# Editing a helical minibinder against a plant SUMO-like protein

The target was small ubiquitin-related modifier 4-like from Malvoideae, a member of the SUMO family of proteins that cells attach to other proteins as regulatory tags. The site was an acidic patch of loops and a short helical stretch, with leucines offering some nonpolar surface.

Target sequence: MVGKERVTAATQSTLISLSRVKEEDPIVVKVQGQTQANTLNYWMGRNTPLRFLMRDYCERTGAVFKYTTFHVDGLRIASTKTPHDLGMEDGDIIDANSNQSGG

Starting binder, 81 residues: LSVADLRAMFLAQVRRAKSLPPLDRGPVVESLMEIKRMAEAMRGSLSKKDRKSADRLMIRIGLYIDFLREQIAAARAAAAQ

On the target, D25, D73, E89 and D92 supplied negative charge, while L75 and L86 supplied hydrophobic surface. The binder faced them with helices 1 and 3. Structures and outcomes alike came from computed predictions of the interface, with nothing measured in a lab. Each round edited the running best, initially the starting design, and its edits were kept only if the variant came out ahead.

## Round 1: R60N and F67E

Together, R60N and F67E were predicted to be severely damaging. On binder helix 3, R60 had formed salt bridges with target D73 and D92, and F67 had rested against target G74 and L75. The variant could not be placed reliably. Losing arginine's charge and reach was a plausible cause, though neither edit was isolated.

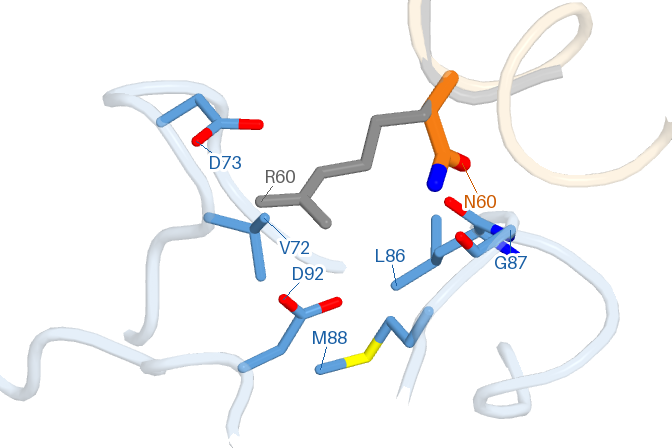
R60N overlaid on the earlier pose near target D73 and D92, with the old side chain gray, the new one orange and target residues blue. Only one of the repeated predictions is pictured each time, with dashes for its possible hydrogen bonds; some don't hold up in repeat predictions, and the text doesn't count them.

## Round 2: R56Q, L63G and F67L

The variant with R56Q, L63G and F67L came out far behind in the prediction. Binder R56 had paired with target D25 and E89, despite the like charge of target R46 nearby, and binder L63 had leaned on target L86. No dependable pose remained, perhaps because helix 3 lost charge and hydrophobic bulk at once.

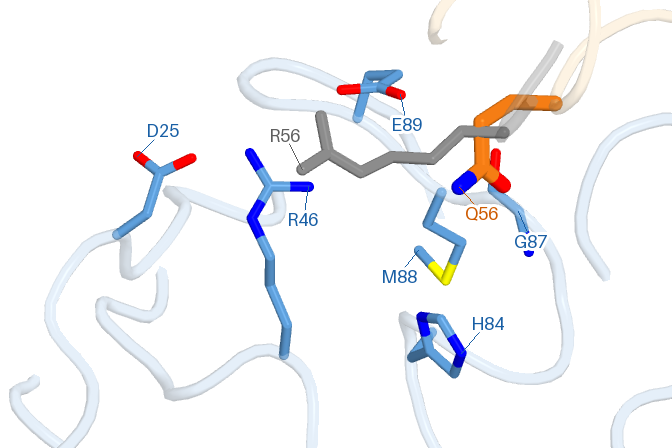
R56Q with target D25, R46 and E89.

## Round 3: L63F

On its own, L63F was predicted to be highly damaging. Leucine had fitted against target L86, whereas phenylalanine left the binder's placement uncertain. Both are hydrophobic, so the result suggested that size and shape mattered here, with too little room for a rigid ring.

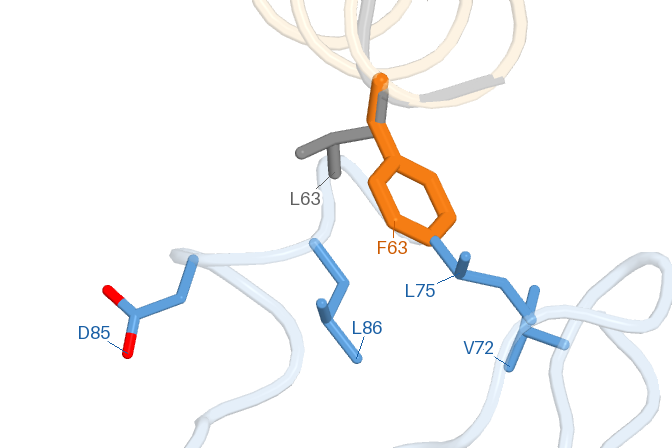
L63F overlaid on the earlier pose near target V72, L75 and L86.

## Round 4: V14R and R60N

Combining V14R with R60N put the design far behind in the prediction. V14, on binder helix 1, had sat against target D73, a salt-bridge partner of binder R60. The new arginine apparently could not stand in for the one removed, and may have done harm itself; there was no trustworthy complex to inspect.

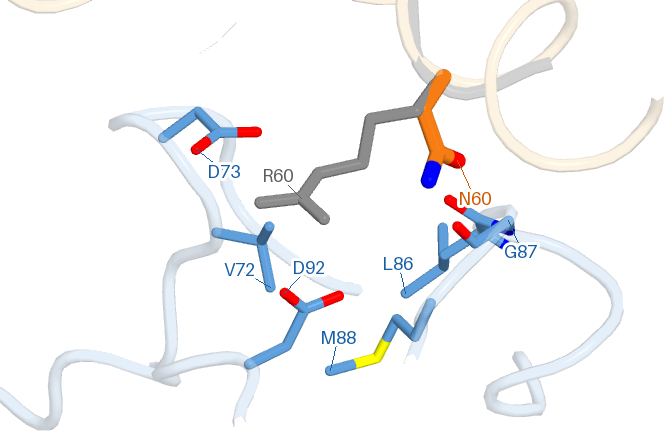
R60N superimposed on the earlier pose beside target D73, L86 and D92.

## Round 5: I59L and Y64R

I59L with Y64R was predicted to be strongly damaging. On binder helix 3, I59 had covered target L86 and G87, and Y64 had lain against target D73. An isomer swap and a positive charge near an acid both look mild, yet no reliable pose emerged. The old contacts did not explain why.

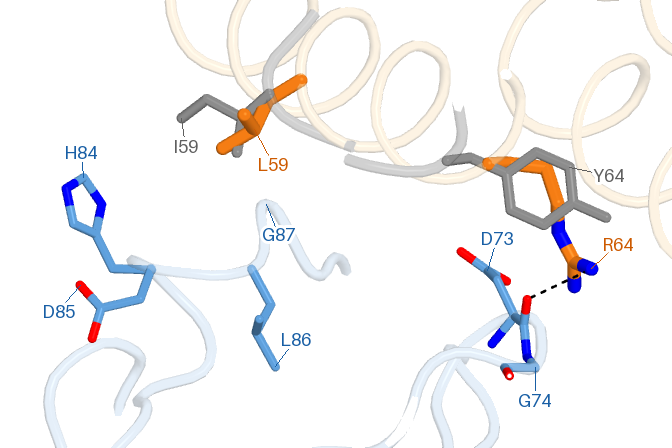
I59L and Y64R with target D73, L86 and G87.

## Round 6: K18Q and Y64Q

With K18Q and Y64Q, the design came out far ahead in the prediction. K18, on binder helix 1, had grazed target D73, while Q18 made no lasting contact. Binder Q64 only brushed target D73 and L75, where tyrosine had pressed on D73. Removing a bulky ring from beside that acid may have helped, but neither edit could claim the credit alone. Both entered the running best.

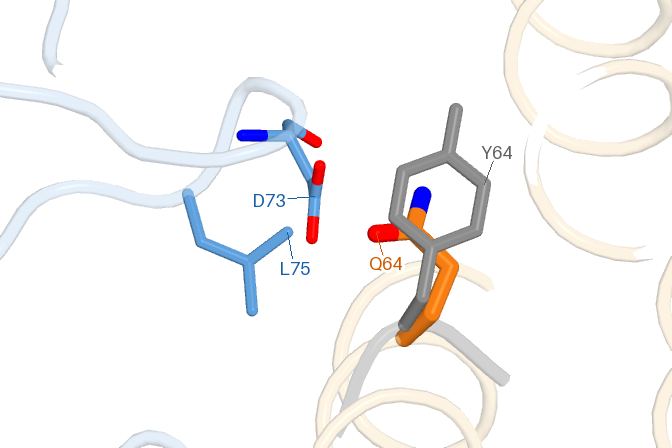
Y64Q with target D73 and L75.

## Round 7: R7E, R60G and F67L

R7E, R60G and F67L were jointly predicted to be very damaging. Binder R7, on helix 1, had lightly touched target E89, and binder F67 had met target L75. Glycine could not reproduce the salt bridges of binder R60, and glutamate brought negative charge toward an acidic surface. Either could have contributed to the lack of a settled pose.

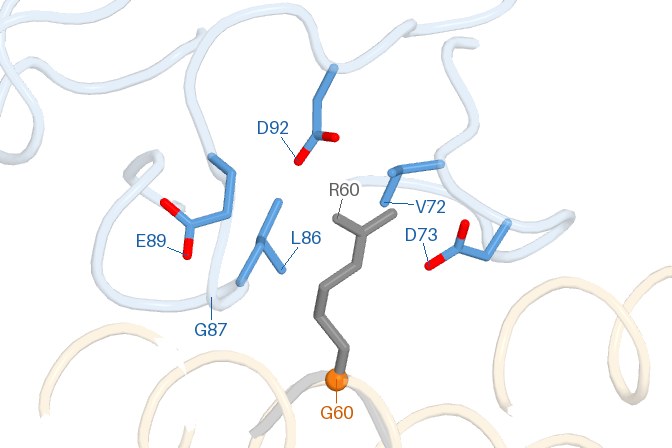
R60G overlaid on the earlier pose near target D73, G87 and D92.

## Round 8: R60M and Q64L

The pair R60M and Q64L fell far behind in the prediction, with no convincing placement. Methionine kept much of arginine's length but had no charge for target D73 and D92, hinting that length was not enough. Binder Q64, at the edge of target D73 and L75, also lost its polar group, so the cause stayed ambiguous.

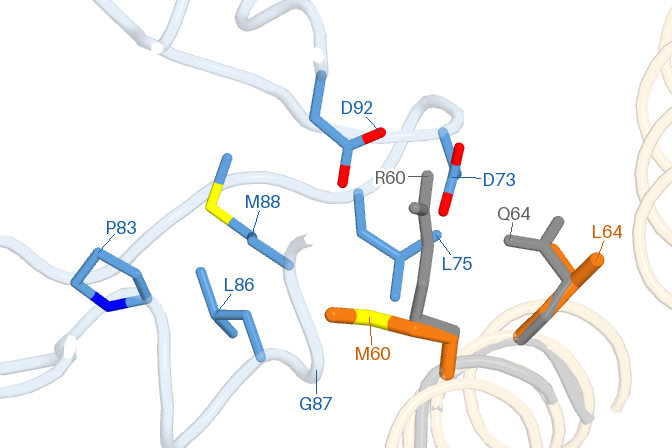
R60M and Q64L superimposed on the earlier pose with target D73, L75 and D92.

## Round 9: Q64K

Q64K alone was predicted to be damaging. Where glutamine had made only glancing contact, lysine hydrogen-bonded to the backbone of target D73 and lay against target L75. These contacts did not account for the decline, a reminder that a busier interface need not be a better one.

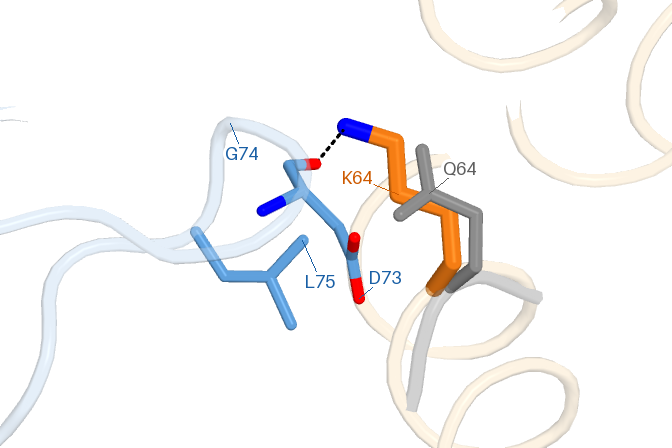
Q64K with target D73, G74 and L75.

## Round 10: V14H and F67I

V14H plus F67I came out far behind in the prediction. Binder V14 had skimmed target D73, and binder F67 had rested on target L75. One edit added bulk and the other replaced a flat ring with a branched chain, but without a reliable pose their effects could not be traced.

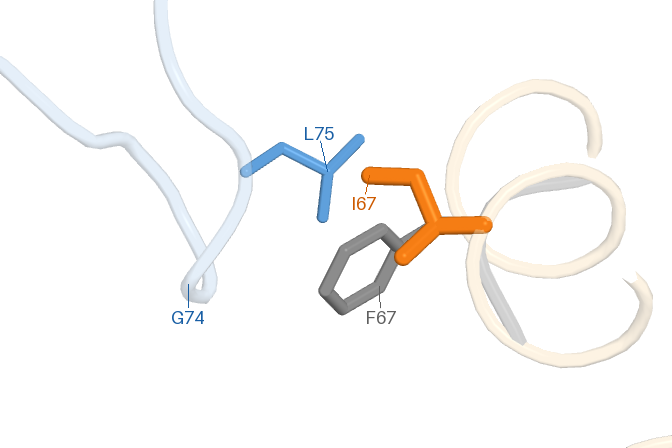
F67I overlaid on the earlier pose beside target G74 and L75.

## Round 11: L11N and F67I

L11N and F67I were predicted to be heavily damaging, leaving the complex unresolved. L11, on binder helix 1, had scarcely reached target D73. Asparagine favors helices less than leucine does, and isoleucine may have fitted target L75 poorly, but this pair could not distinguish those explanations.

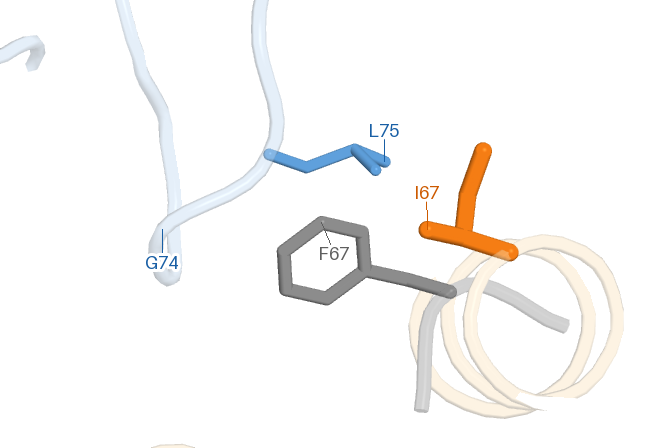
F67I with target G74 and L75.

## Round 12: R7Y and F10R

Introducing R7Y and F10R left the variant far behind in the prediction. On binder helix 1, R7 had grazed target E89 and F10 had lain against target D73. No credible pose remained. Net charge was unchanged, suggesting that the placement of charged and aromatic groups mattered.

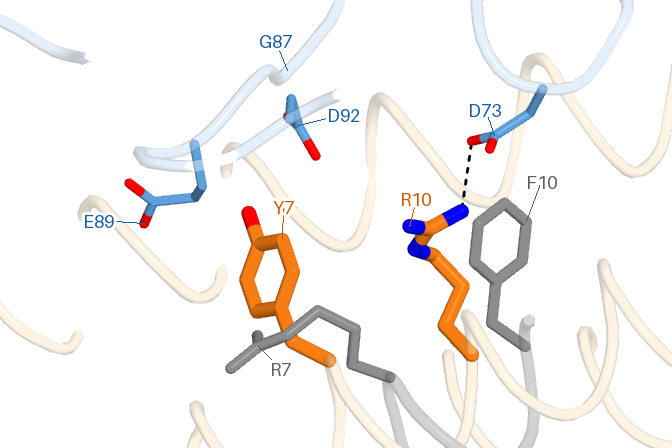
R7Y and F10R with target D73, E89 and D92.

## Round 13: V14H

By itself, V14H was predicted to be severely damaging. Valine had made only faint contact with target D73, yet histidine left the binder without a dependable placement. A larger, more polar ring may have crowded the interface or the binder's own helices. This edit could have sufficed for the outcome of round 10.

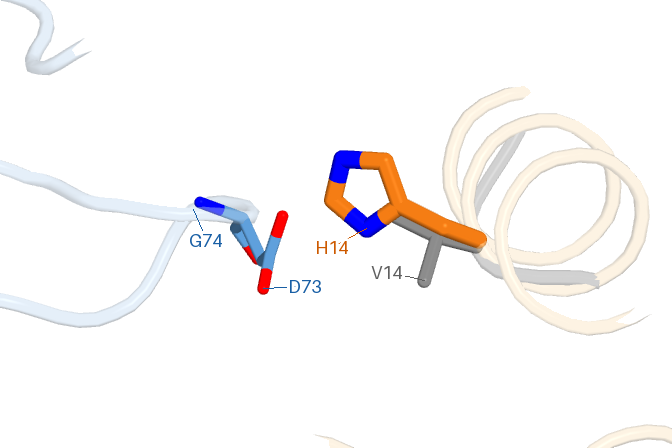
V14H superimposed on the earlier pose near target D73 and G74.

## Round 14: I59K

I59K was predicted to be advantageous. Isoleucine's packing against target L86 and G87 gave way to a hydrogen bond from lysine to the backbone of target H84. Carbonyls near the end of a helix often lack partners, which may explain why a long, positive donor suited this spot. The edit joined the running best.

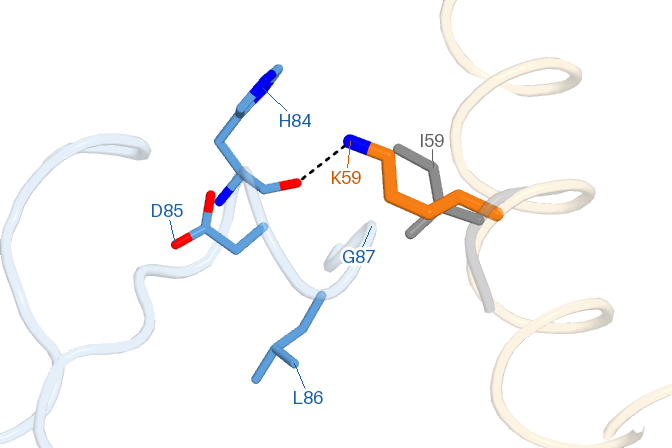
I59K with target H84, L86 and G87.

## Round 15: E30K, K59I and Q71E

The combination of E30K, K59I and Q71E came out far behind in the prediction, with its pose uncertain. K59I removed the donor to target H84, although isoleucine had served in earlier designs. Neither binder E30 (helix 2) nor Q71 (helix 3) had touched the target consistently, so direct contacts did not explain the size of the loss.

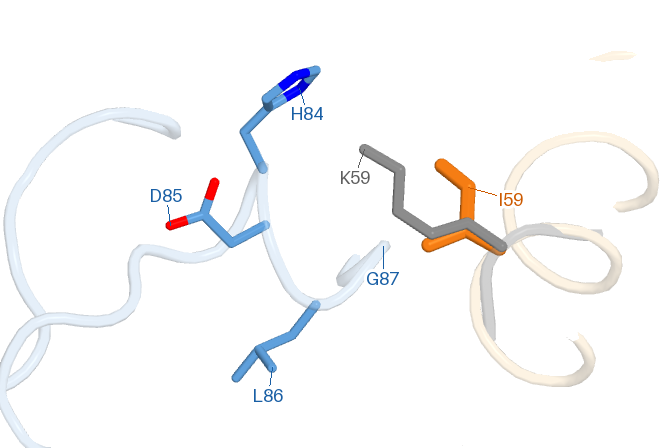
K59I with target H84, D85 and L86.

## Round 16: K59H and L63T

K59H with L63T was predicted to be greatly damaging, and no secure pose was found. Histidine may have been too short to reach the backbone of target H84, while threonine offered target L86 less hydrophobic surface than leucine had. Either or both could have been responsible.

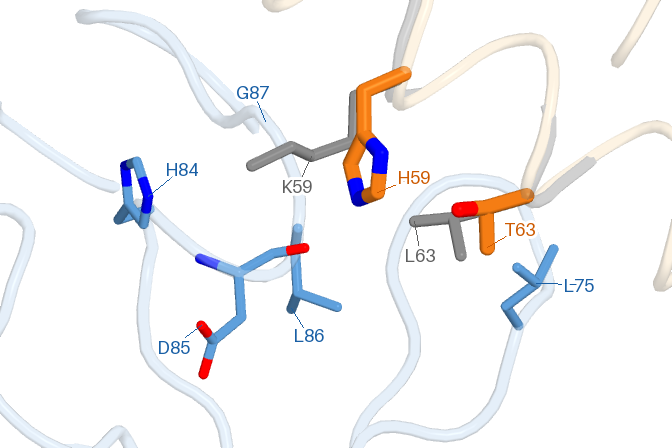
K59H and L63T overlaid on the earlier pose near target L75, H84 and L86.

## Round 17: F10Y

F10Y was predicted to be tolerated, finishing about level with the running best. Tyrosine kept the ring against target D73 and added a hydrogen bond to it. The cost of taking those polar groups out of water may have offset the bond. The edit was not kept in this round.

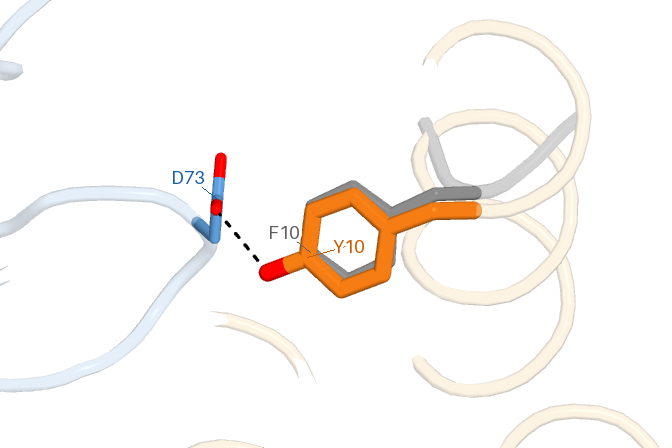
F10Y with target D73.

## Round 18: F10Y, L11K and K59I

Together, F10Y, L11K and K59I came out ahead in the prediction. Binder Y10 again hydrogen-bonded to target D73, and binder K11 turned a marginal contact with that acid into a salt bridge. Binder I59 gave up the bond to target H84 and returned to target L86 and G87. Elsewhere, binder R60 gained a hydrogen bond to the backbone of target G87, and binder Q64 settled against target L75.

Because F10Y alone had been neutral and lysine had beaten isoleucine at position 59, L11K was a plausible contributor, but it was never tested alone. All three edits were carried forward.

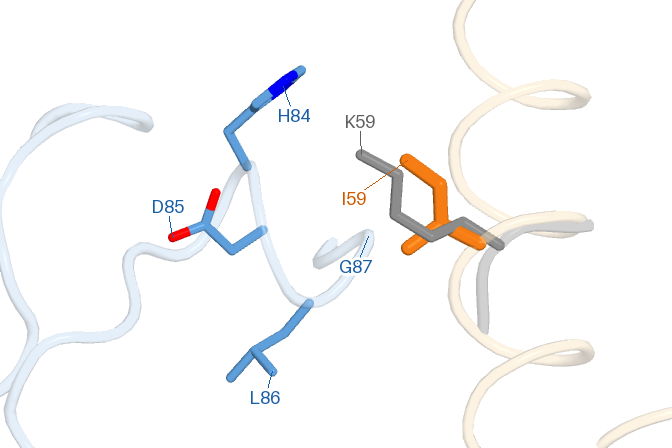
K59I with target H84, L86 and G87.

## Round 19: Q64M and F67N

Q64M and F67N were jointly predicted to be advantageous. In the running best, binder Q64 had hydrogen-bonded to the backbone of target D73 and touched target L75. Methionine lost that bond but lay against both residues, and binder N67 preserved the contact with target L75. Binder R60 gained contact with target V72, while binder S53 lost its hydrogen bond to target E89. A flexible nonpolar chain beside a smaller neighbor may have fitted this loop better. Both edits were kept.

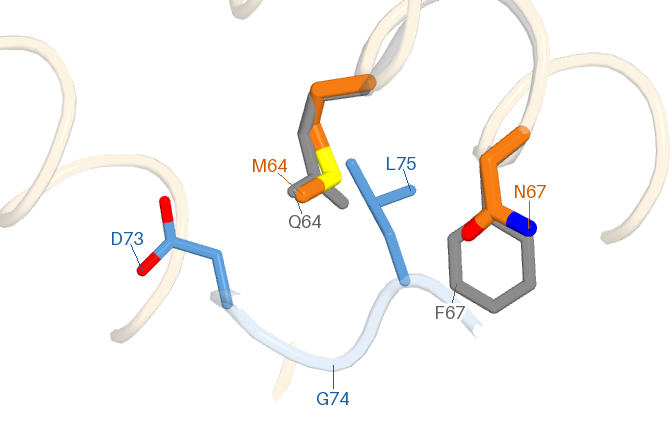
Q64M and F67N with target D73, G74 and L75.

## The overall best: F10Y, L11K, K18Q, Y64M and F67N

The design from round 19 was the overall best. It came out far ahead of the start in the prediction, and its interface was modelled with confidence.

Final binder sequence: LSVADLRAMYKAQVRRAQSLPPLDRGPVVESLMEIKRMAEAMRGSLSKKDRKSADRLMIRIGLMIDNLREQIAAARAAAAQ

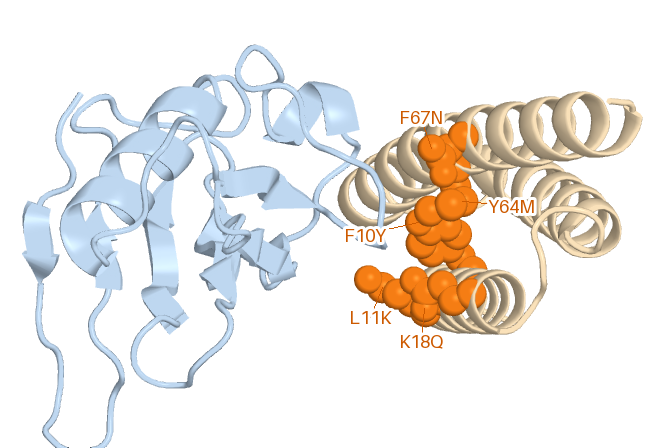
The whole final complex, with the target pale blue, the binder pale orange and side chains that differ from the start as orange spheres.

## What this target wants from a binder

The predictions favored long, positive side chains placed against particular acids. Binder R60 bridged target D73 and D92, and every variant lacking it fell far behind, though always with other edits present. Binder R56 paired with target D25 and E89, and binder R7 with target E89. Target D73 was the hub, also receiving a salt bridge from binder K11 and a hydrogen bond from binder Y10, where phenylalanine had done about as well.

Around those charges, the predictions favored nonpolar side chains of modest size: binder L63 against target L86, and binder V14 beside target D73. The rings introduced by L63F and V14H were the clearest things to avoid. Binder position 59 accepted isoleucine for packing or lysine for a backbone hydrogen bond, with lysine ahead in the direct comparison.

Near target L75, the favored designs carried glutamine or methionine at binder position 64, and with methionine there, position 67 needed no aromatic ring. Lysine at position 64 came out behind, so even on this acidic site the predictions rewarded positive charge only in certain places.